# Design review: an antibody Fv against a plant autophagy-related protein

The starting design was an antibody Fv modelled against an autophagy-related protein from Pentapetalae, where it sat across a strand, the following loop and an adjacent helix.

Target: MQVIVEKAERSDIPDIDKKKYLVPADLTVGQFVYVVRKRIKLSAEKAIFVFVKNTLPPTAALMSAIYEENKDEDGFLYMTYSGENTFGSPSLQA

Starting design: VH: EVQLVESGGGLVQPGGSLRLSCAASGFTISDYEMHWVRQAPGKGLEWVASITIDLGLTYYADSVKGRFTISADTSKNTAYLQMNSLRAEDTAVYYCARVDDGGPSTGLAYWGQGTLVTVSS VL: DIQMTQSPSSLSASVGDRVTITCRASQSIYNFLAWYQQKPGKAPKLLIYSATSLQSGVPSRFSGSRSGTDFTLTISSLQPEDFATYYCQQRSSGVWTFGQGTKVEIK

Predicted complex (target, then binder):
Amino acid sequence: MQVIVEKAERSDIPDIDKKKYLVPADLTVGQFVYVVRKRIKLSAEKAIFVFVKNTLPPTAALMSAIYEENKDEDGFLYMTYSGENTFGSPSLQA
Amino acid sequence: EVQLVESGGGLVQPGGSLRLSCAASGFTISDYEMHWVRQAPGKGLEWVASITIDLGLTYYADSVKGRFTISADTSKNTAYLQMNSLRAEDTAVYYCARVDDGGPSTGLAYWGQGTLVTVSS
Amino acid sequence: DIQMTQSPSSLSASVGDRVTITCRASQSIYNFLAWYQQKPGKAPKLLIYSATSLQSGVPSRFSGSRSGTDFTLTISSLQPEDFATYYCQQRSSGVWTFGQGTKVEIK
């Protein structure tokens, strides 16, 4: 599955060095979040949040299920990462 | 053209070690899941290990955990299988393979010709 | 661990026959199943991925289907080049498992 991962514009979390991934069908959301954490070299004490259409997907969900429900017309699943859970905050936008 | 070429097979004594190589061309190995699959003489296919370099993921069959290590060198576009503590039941043709180009990556579309490993006293 | 039960272990058929081979998973594997053909002395060839999707360059007489945890490979009209051994394969939680194979022989 083709997945594009981008940093939320207003977050000061480190930039990711690669944005496009071919993701295995049987990978969970939680496992993919761990991959993103490693790619940006985020220290263990700092939080990361990975959004699909401004929603935090369940960590136990399969990436294949998220992909089928949320893929764009171009065939990619778009995900946004942030150091803050800004989705529930009216003062911040993802 | 996608090509995979295995090398490093041979005759080895039980308890010995070998390193297999899988030289890839026509694609960048860091973009795809790479697999080792073996087939003992006259037997069926057995999956051994996988690596997804860009995701930092490795997986092993229970039969080889702790003895085999899959790795890759992206500068050489080559995957490896380090096989330690070899046993007679590890005797097989070892194939390297790459996942299909389909969205969910559920099968192995590209295979090498295989390299024979014989573990015999 | 997921068990894959492939049946039959062998079959004899004539050119033009419709052939079906089945694999049953011991638990749900979604559509994470592939079918392969292997001829003696050759590497396996991918036929079907994602349970039902035909791999590029594979003749349309090959098809895959799924009903729950039961998966079927069908060859609609067997050709001389189709005499081979066929394997199913699943993936789950990073682990891959092959079925034991089905040898298709000339009657």

All structures and outcomes described here were computed, and none was measured experimentally. Numbering runs sequentially along each chain and follows no antibody scheme.

Heavy-chain Asp54 formed salt bridges with target Lys18 and Arg39, and heavy-chain Asp31 also paired with Lys18. Heavy-chain Leu55 rested against target Tyr21, Pro24 and Val35. The light chain gathered around target Asp26, offering a salt bridge from Arg91 and backbone hydrogen bonds from Ser93 and Gly94, while light-chain Tyr30 and Phe32 covered target Leu62.

In each step, a script mutated the template, meaning the best design up to that point.

## Step 1: heavy-chain D54Y/L55V

Heavy-chain D54Y/L55V was expected to weaken binding greatly. The variant could not be placed reliably, so its contacts were unknown. These CDR-H2 mutations removed the charge facing target Lys18 and Arg39 and shortened the side chain against Tyr21, Pro24 and Val35. Either could have caused the drop.

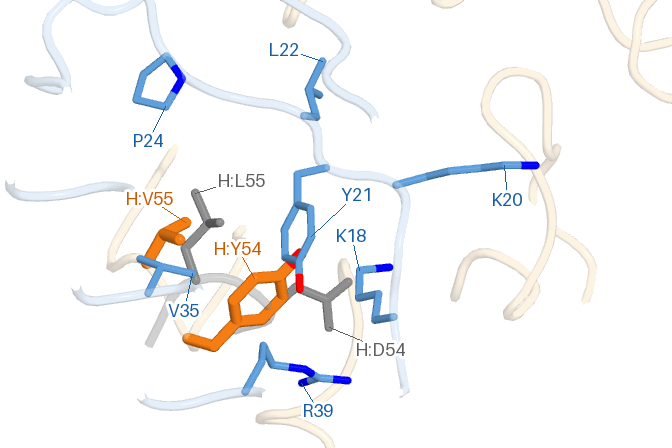
Heavy-chain D54Y/L55V near target Lys18, Tyr21, Val35 and Arg39, with old side chains gray, new ones orange and target residues blue. The close-ups each come from a single predicted structure, whose polar contacts are dashed; the text follows the consensus of the predictions, so the two can differ.

## Step 2: heavy-chain D31S

The heavy-chain D31S variant was predicted to bind more tightly than the template, and replaced it. In CDR-H1, Ser31 gave up the salt bridge to target Lys18 and only grazed Lys18 and Leu22. Heavy-chain Pro104 also lost its backbone hydrogen bond with target Ala25. The contacts did not explain the gain.

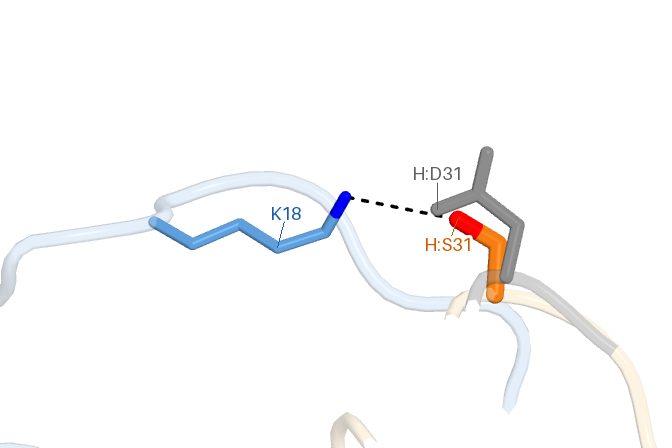
Heavy-chain D31S beside target Lys18.

## Step 3: heavy-chain Y59F

With heavy-chain Y59F, modelled target engagement was reduced relative to the template. Both rings at this CDR-H2 position merely brushed target Leu27 and Gln31. Elsewhere, light-chain Ser93 gained a backbone-to-backbone hydrogen bond with target Asp26, but light-chain Phe32 lost target Ser64, and heavy-chain Asp54 lost its packing with target Tyr21 and salt bridge to Arg39. Removing the hydroxyl may have shifted the fit indirectly.

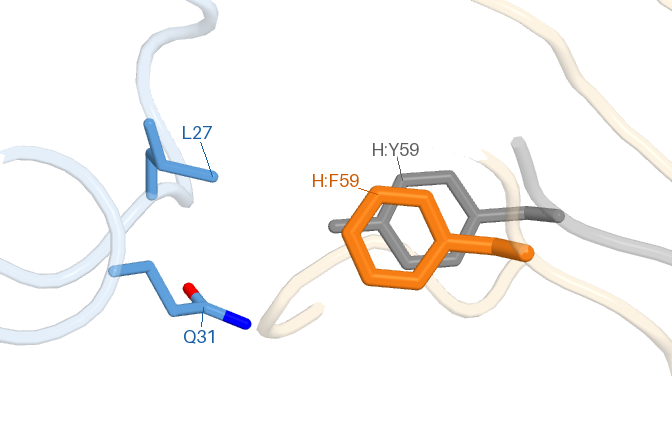
Heavy-chain Y59F near target Leu27 and Gln31.

## Step 4: light-chain S92F/G94V

In the prediction, light-chain S92F/G94V appeared to compromise binding severely. In the template, both CDR-L3 residues hydrogen-bonded to target Asp26 through their backbones; the variant had no dependable binding mode. Larger side chains may have crowded or reshaped this turn.

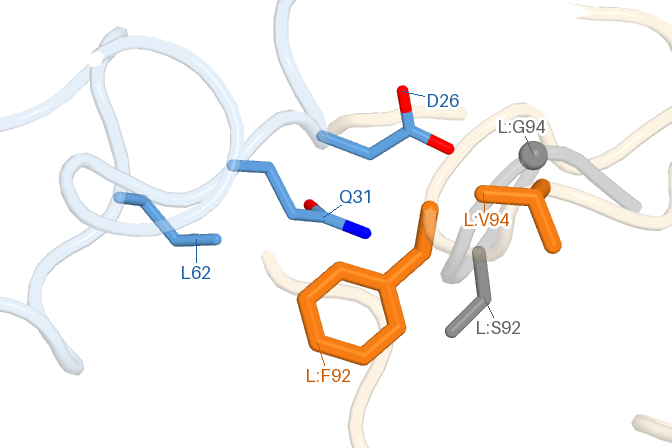
Light-chain S92F/G94V overlaid on the template's pose, near target Asp26, Gln31 and Leu62.

## Step 5: heavy-chain D54K/light-chain R91Y

Heavy-chain D54K/light-chain R91Y was expected to weaken binding sharply. No trustworthy complex emerged. The lysine put a positive charge where aspartate had paired with target Lys18 and Arg39, and the tyrosine removed the charge facing target Asp26. Both plausibly spoiled the electrostatic match, but their effects were not separated.

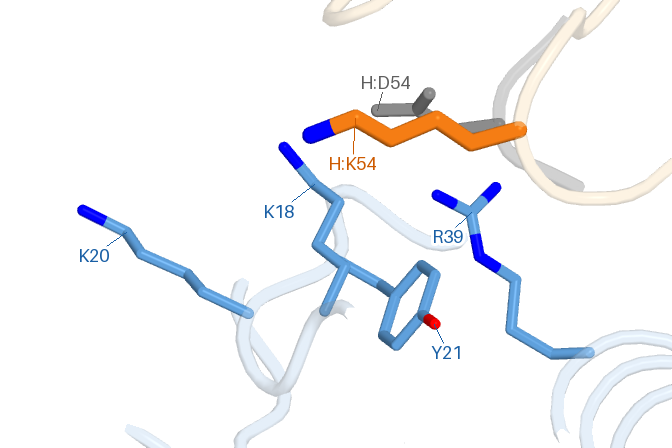
Heavy-chain D54K overlaid on the template's pose, near target Lys18, Tyr21 and Arg39.

## Step 6: heavy-chain Y59W/light-chain S93V

The heavy-chain Y59W/light-chain S93V variant was predicted to bind far less tightly than the template, and its placement was uncertain. Heavy-chain Tyr59 had skimmed target Leu27 and Gln31, while the backbone of light-chain Ser93 had bonded to target Asp26. The larger ring may have fitted poorly, or the branched valine may have distorted CDR-L3.

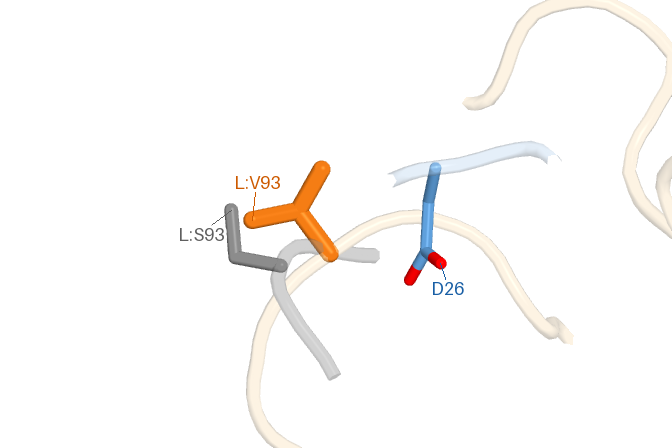
Light-chain S93V overlaid on the template's pose, beside target Asp26.

## Step 7: heavy-chain L57V/light-chain R91F

Heavy-chain L57V/light-chain R91F greatly reduced computed target engagement, leaving no credible pose. Heavy-chain Leu57 had been in only marginal contact with target Leu27 and Val35, whereas light-chain Arg91 had formed a salt bridge with target Asp26. Losing that charge seemed the likelier cause, although it was not tested alone.

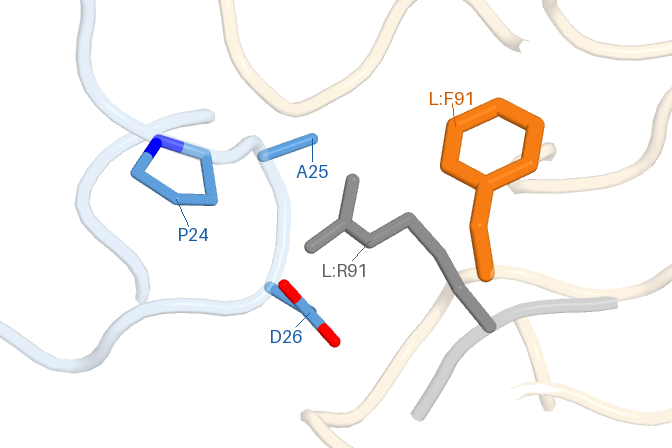
Light-chain R91F overlaid on the template's pose, near target Pro24, Ala25 and Asp26.

## Step 8: heavy-chain G56Y

In the model, heavy-chain G56Y appeared to boost binding, and it was carried forward. Gly56 in CDR-H2 had scarcely reached target Lys38, but the tyrosine lay against Val35, Lys38 and Arg39 on the target helix. Its ring probably suited the nonpolar surface formed by the valine and the long stems of the basic side chains. Heavy-chain Pro104 also gained packing against target Ala25.

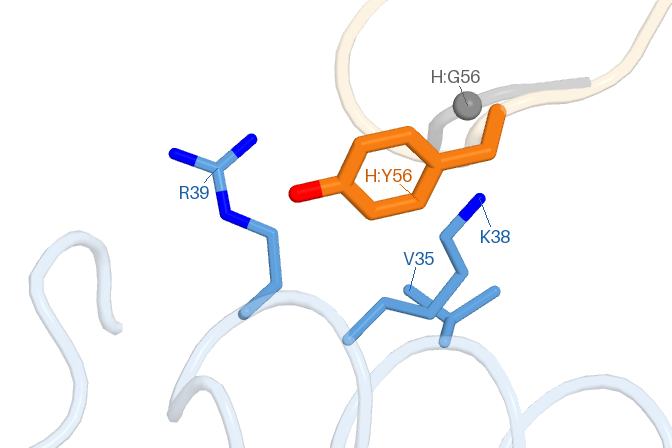
Heavy-chain G56Y with target Val35, Lys38 and Arg39.

## Step 9: light-chain G94I

Light-chain G94I was expected to weaken binding greatly. The backbone of Gly94 had hydrogen-bonded to target Asp26, and with isoleucine the Fv could not be positioned with confidence. This single mutation suggested that the turn depended on glycine's small size or unusual backbone freedom.

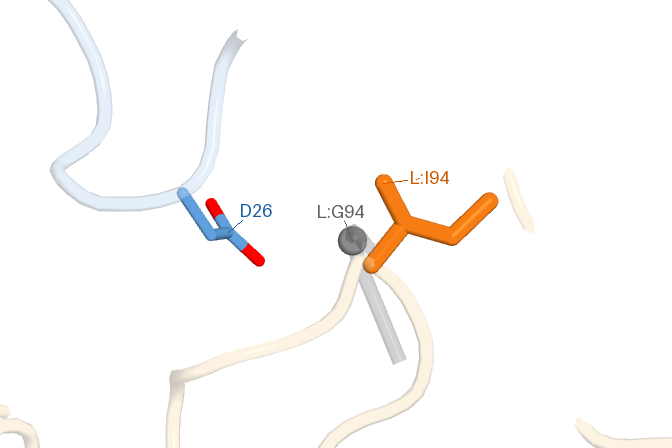
Light-chain G94I overlaid on the template's pose, beside target Asp26.

## Step 10: heavy-chain D101E/P104G

The heavy-chain D101E/P104G variant was predicted to bind more tightly and became the template. In CDR-H3, Asp101 had made no steady contact, and Glu101 only just reached target Leu22. Gly104 exchanged proline's packing against target Met1 and Ala25 for a backbone-to-backbone hydrogen bond with Ala25. Heavy-chain Ser105 settled against target Pro24 as heavy-chain Glu33 and Leu55 eased off it. A more flexible loop may have seated better, but neither mutation could be credited alone.

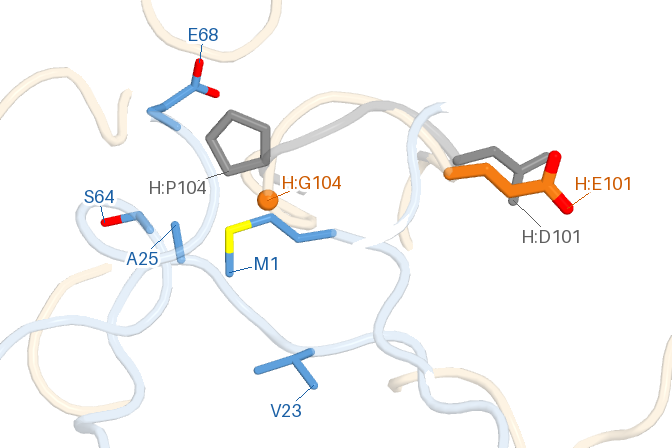
Heavy-chain D101E/P104G near target Met1, Val23 and Ala25.

## Step 11: heavy-chain T106W

With heavy-chain T106W, predicted engagement fell below the template's. Tryptophan pressed against target Ala25, which threonine had only grazed, and heavy-chain Glu33 and Leu55 regained target Pro24. However, heavy-chain Gly104 lost its hydrogen bond to Ala25, and neighbouring Ser105 lost its packing with Pro24. The bulky ring seemed to displace a more favorable CDR-H3 arrangement.

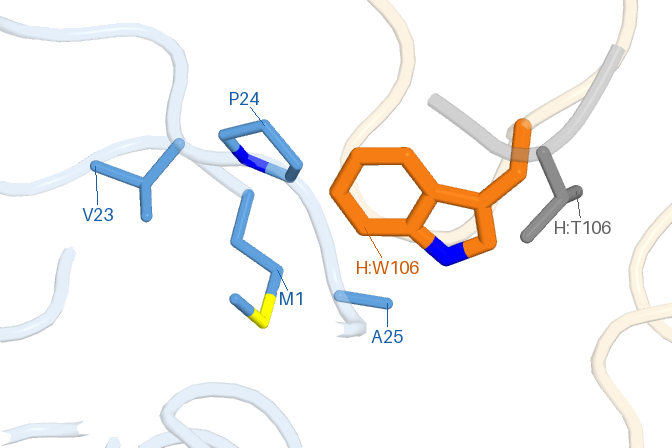
Heavy-chain T106W near target Met1, Val23, Pro24 and Ala25.

## Step 12: light-chain Y30M/G94R

As computed, light-chain Y30M/G94R appeared to compromise binding severely. Met30 in CDR-L1 kept the tyrosine's contact with target Leu62, but Arg94 lost the backbone hydrogen bond to target Asp26 and hardly met that residue despite its opposite charge. Given step 9, replacing the glycine was the likelier cause, though the methionine could have contributed.

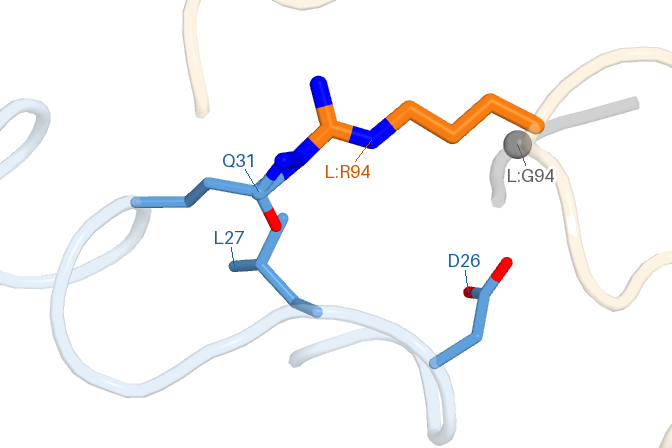
Light-chain G94R near target Asp26, Leu27 and Gln31.

## Step 13: light-chain S92M

Light-chain S92M was expected to leave binding about as it was, and was not adopted. Serine in this template and methionine in the variant both made only glancing contact with target Asp26. This tolerance hinted that G94V had mattered more in step 4, although phenylalanine need not behave like methionine.

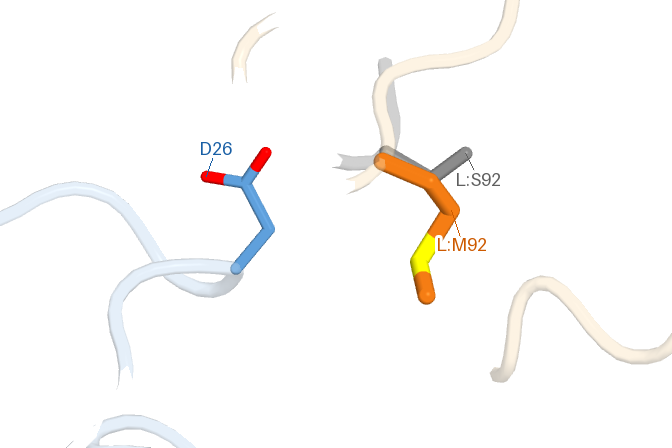
Light-chain S92M beside target Asp26.

## Step 14: heavy-chain E33D/Y56R

The heavy-chain E33D/Y56R variant was predicted to bind far less tightly than the template, and its pose was unresolved. Glu33 in CDR-H1 had only brushed target Pro24, while Tyr56 had covered target Val35, Lys38 and Arg39. Arginine may have been repelled by that basic patch, but the shortened acid could not be excluded as a cause.

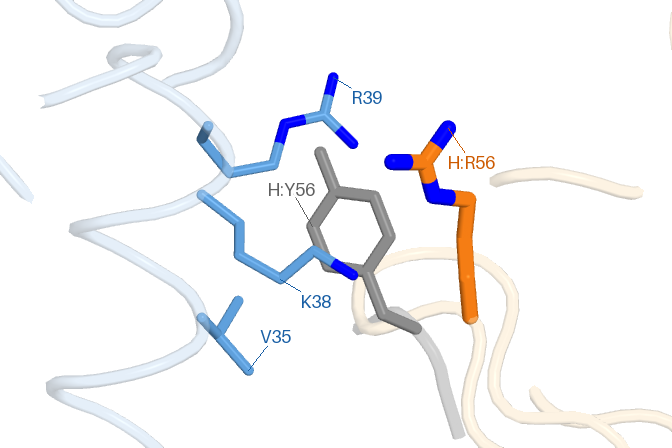
Heavy-chain Y56R overlaid on the template's pose, near target Val35, Lys38 and Arg39.

## Step 15: heavy-chain Y56E

Heavy-chain Y56E lowered modelled engagement relative to the template. Glutamate kept contact with target Lys38 but lost Val35 and Arg39 and formed no salt bridge. Heavy-chain Leu57 also came away from target Leu27. Together with the glycine and arginine results, this suggested that covering the helix mattered more here than matching its charge.

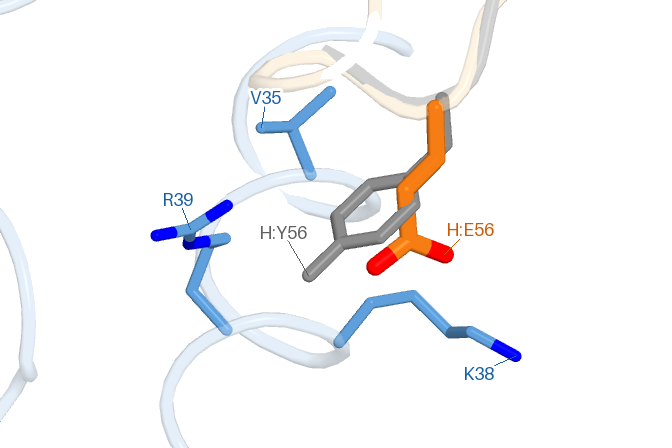
Heavy-chain Y56E with target Val35, Lys38 and Arg39.

## Step 16: heavy-chain S105F

In the prediction, heavy-chain S105F appeared to compromise binding. Phenylalanine extended this CDR-H3 contact from target Pro24 to Leu22 and Val23. Meanwhile, heavy-chain Ser31 lost a hydrogen bond it had by then formed with target Lys18, and light-chain Phe32 lost target Ser64. Accommodating the ring may have loosened the interface elsewhere.

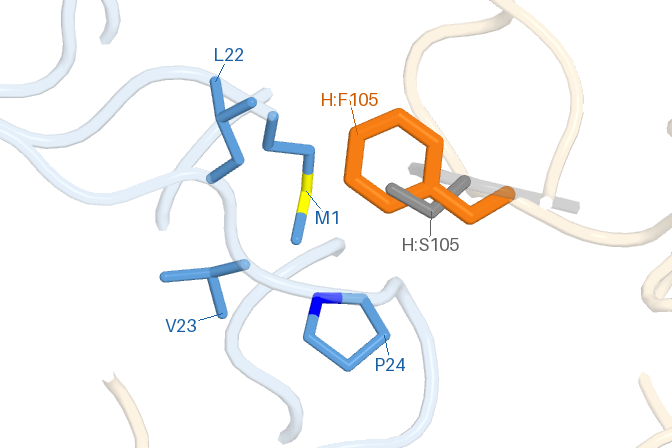
Heavy-chain S105F near target Leu22, Val23 and Pro24.

## Step 17: heavy-chain Y59R/G104Y

Heavy-chain Y59R/G104Y was expected to weaken binding greatly. Arg59 replaced a faint contact at target Gln31 with a salt bridge to Asp26. Tyr104 gave up the backbone bond with target Ala25, instead lying against Met1 and Tyr67 and hydrogen-bonding to Lys71. Heavy-chain Leu57 and Ser105 and light-chain Tyr30 lost their packing, suggesting that the new contacts came at the cost of the overall fit.

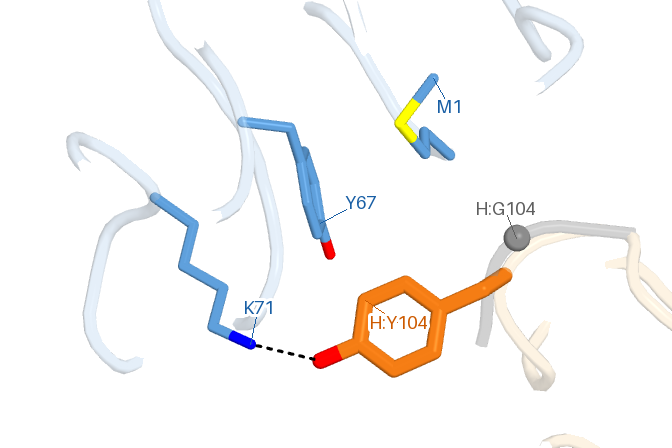
Heavy-chain G104Y near target Met1, Tyr67 and Lys71, with the template overlaid on the variant's pose.

## Step 18: light-chain G94F

The light-chain G94F variant was predicted to bind far less tightly than the template. Phe94 kept the backbone hydrogen bond to target Asp26 and added packing with Asp26, Leu27 and Gln31, while heavy-chain Ser105 lost target Pro24. These contacts did not explain so large a drop. Crowding or strain in the turn remained a possible reason common to every replacement of this glycine.

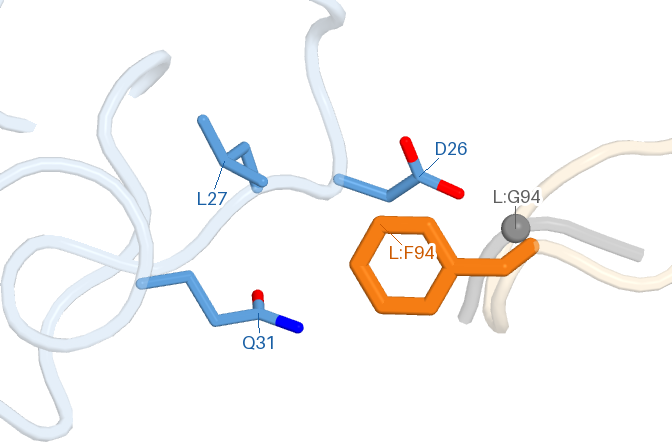
Light-chain G94F near target Asp26, Leu27 and Gln31.

## The resulting design

The best design was the template from step 10, carrying heavy-chain D31S/G56Y/D101E/P104G and an unchanged light chain. It was predicted to bind far better than the starting design, and its interface was modelled with confidence.

Final design: VH: EVQLVESGGGLVQPGGSLRLSCAASGFTISSYEMHWVRQAPGKGLEWVASITIDLYLTYYADSVKGRFTISADTSKNTAYLQMNSLRAEDTAVYYCARVDEGGGSTGLAYWGQGTLVTVSS VL: DIQMTQSPSSLSASVGDRVTITCRASQSIYNFLAWYQQKPGKAPKLLIYSATSLQSGVPSRFSGSRSGTDFTLTISSLQPEDFATYYCQQRSSGVWTFGQGTKVEIK

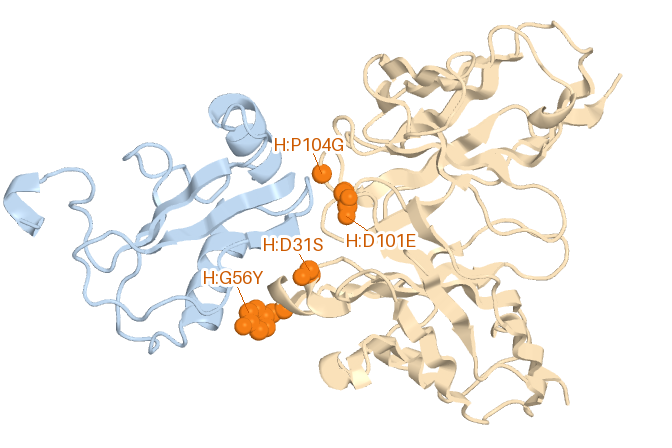
The whole final complex, with the target pale blue, the binder pale orange and side chains that differ from the start as orange spheres.

## What this target wants from a binder

Around target Asp26, the predictions favored a positive side chain at light-chain 91 and backbone hydrogen bonds from light-chain Ser93 and Gly94. Every variant replacing that glycine fared far worse, whereas light-chain 92 tolerated methionine. The rings of light-chain Tyr30 and Phe32 covered nearby target Leu62.

Facing the target's basic patch and helix, they favored an acid at heavy-chain 54 for target Lys18 and Arg39, and an aromatic ring at heavy-chain 56 across target Val35, Lys38 and Arg39. Heavy-chain Leu55 and Leu57 supplied nonpolar packing. The evidence for these leucines, heavy-chain Asp54 and light-chain Arg91 came only from paired mutations.

Along the target's strand and loop, they favored small heavy-chain residues: serine at 31 and 105, and glycine at 104, which arrived together with Glu101. They disfavored charge at heavy-chain 56, replacement of heavy-chain Tyr59, and large rings at heavy-chain 104 to 106, where local gains in contact came with losses elsewhere.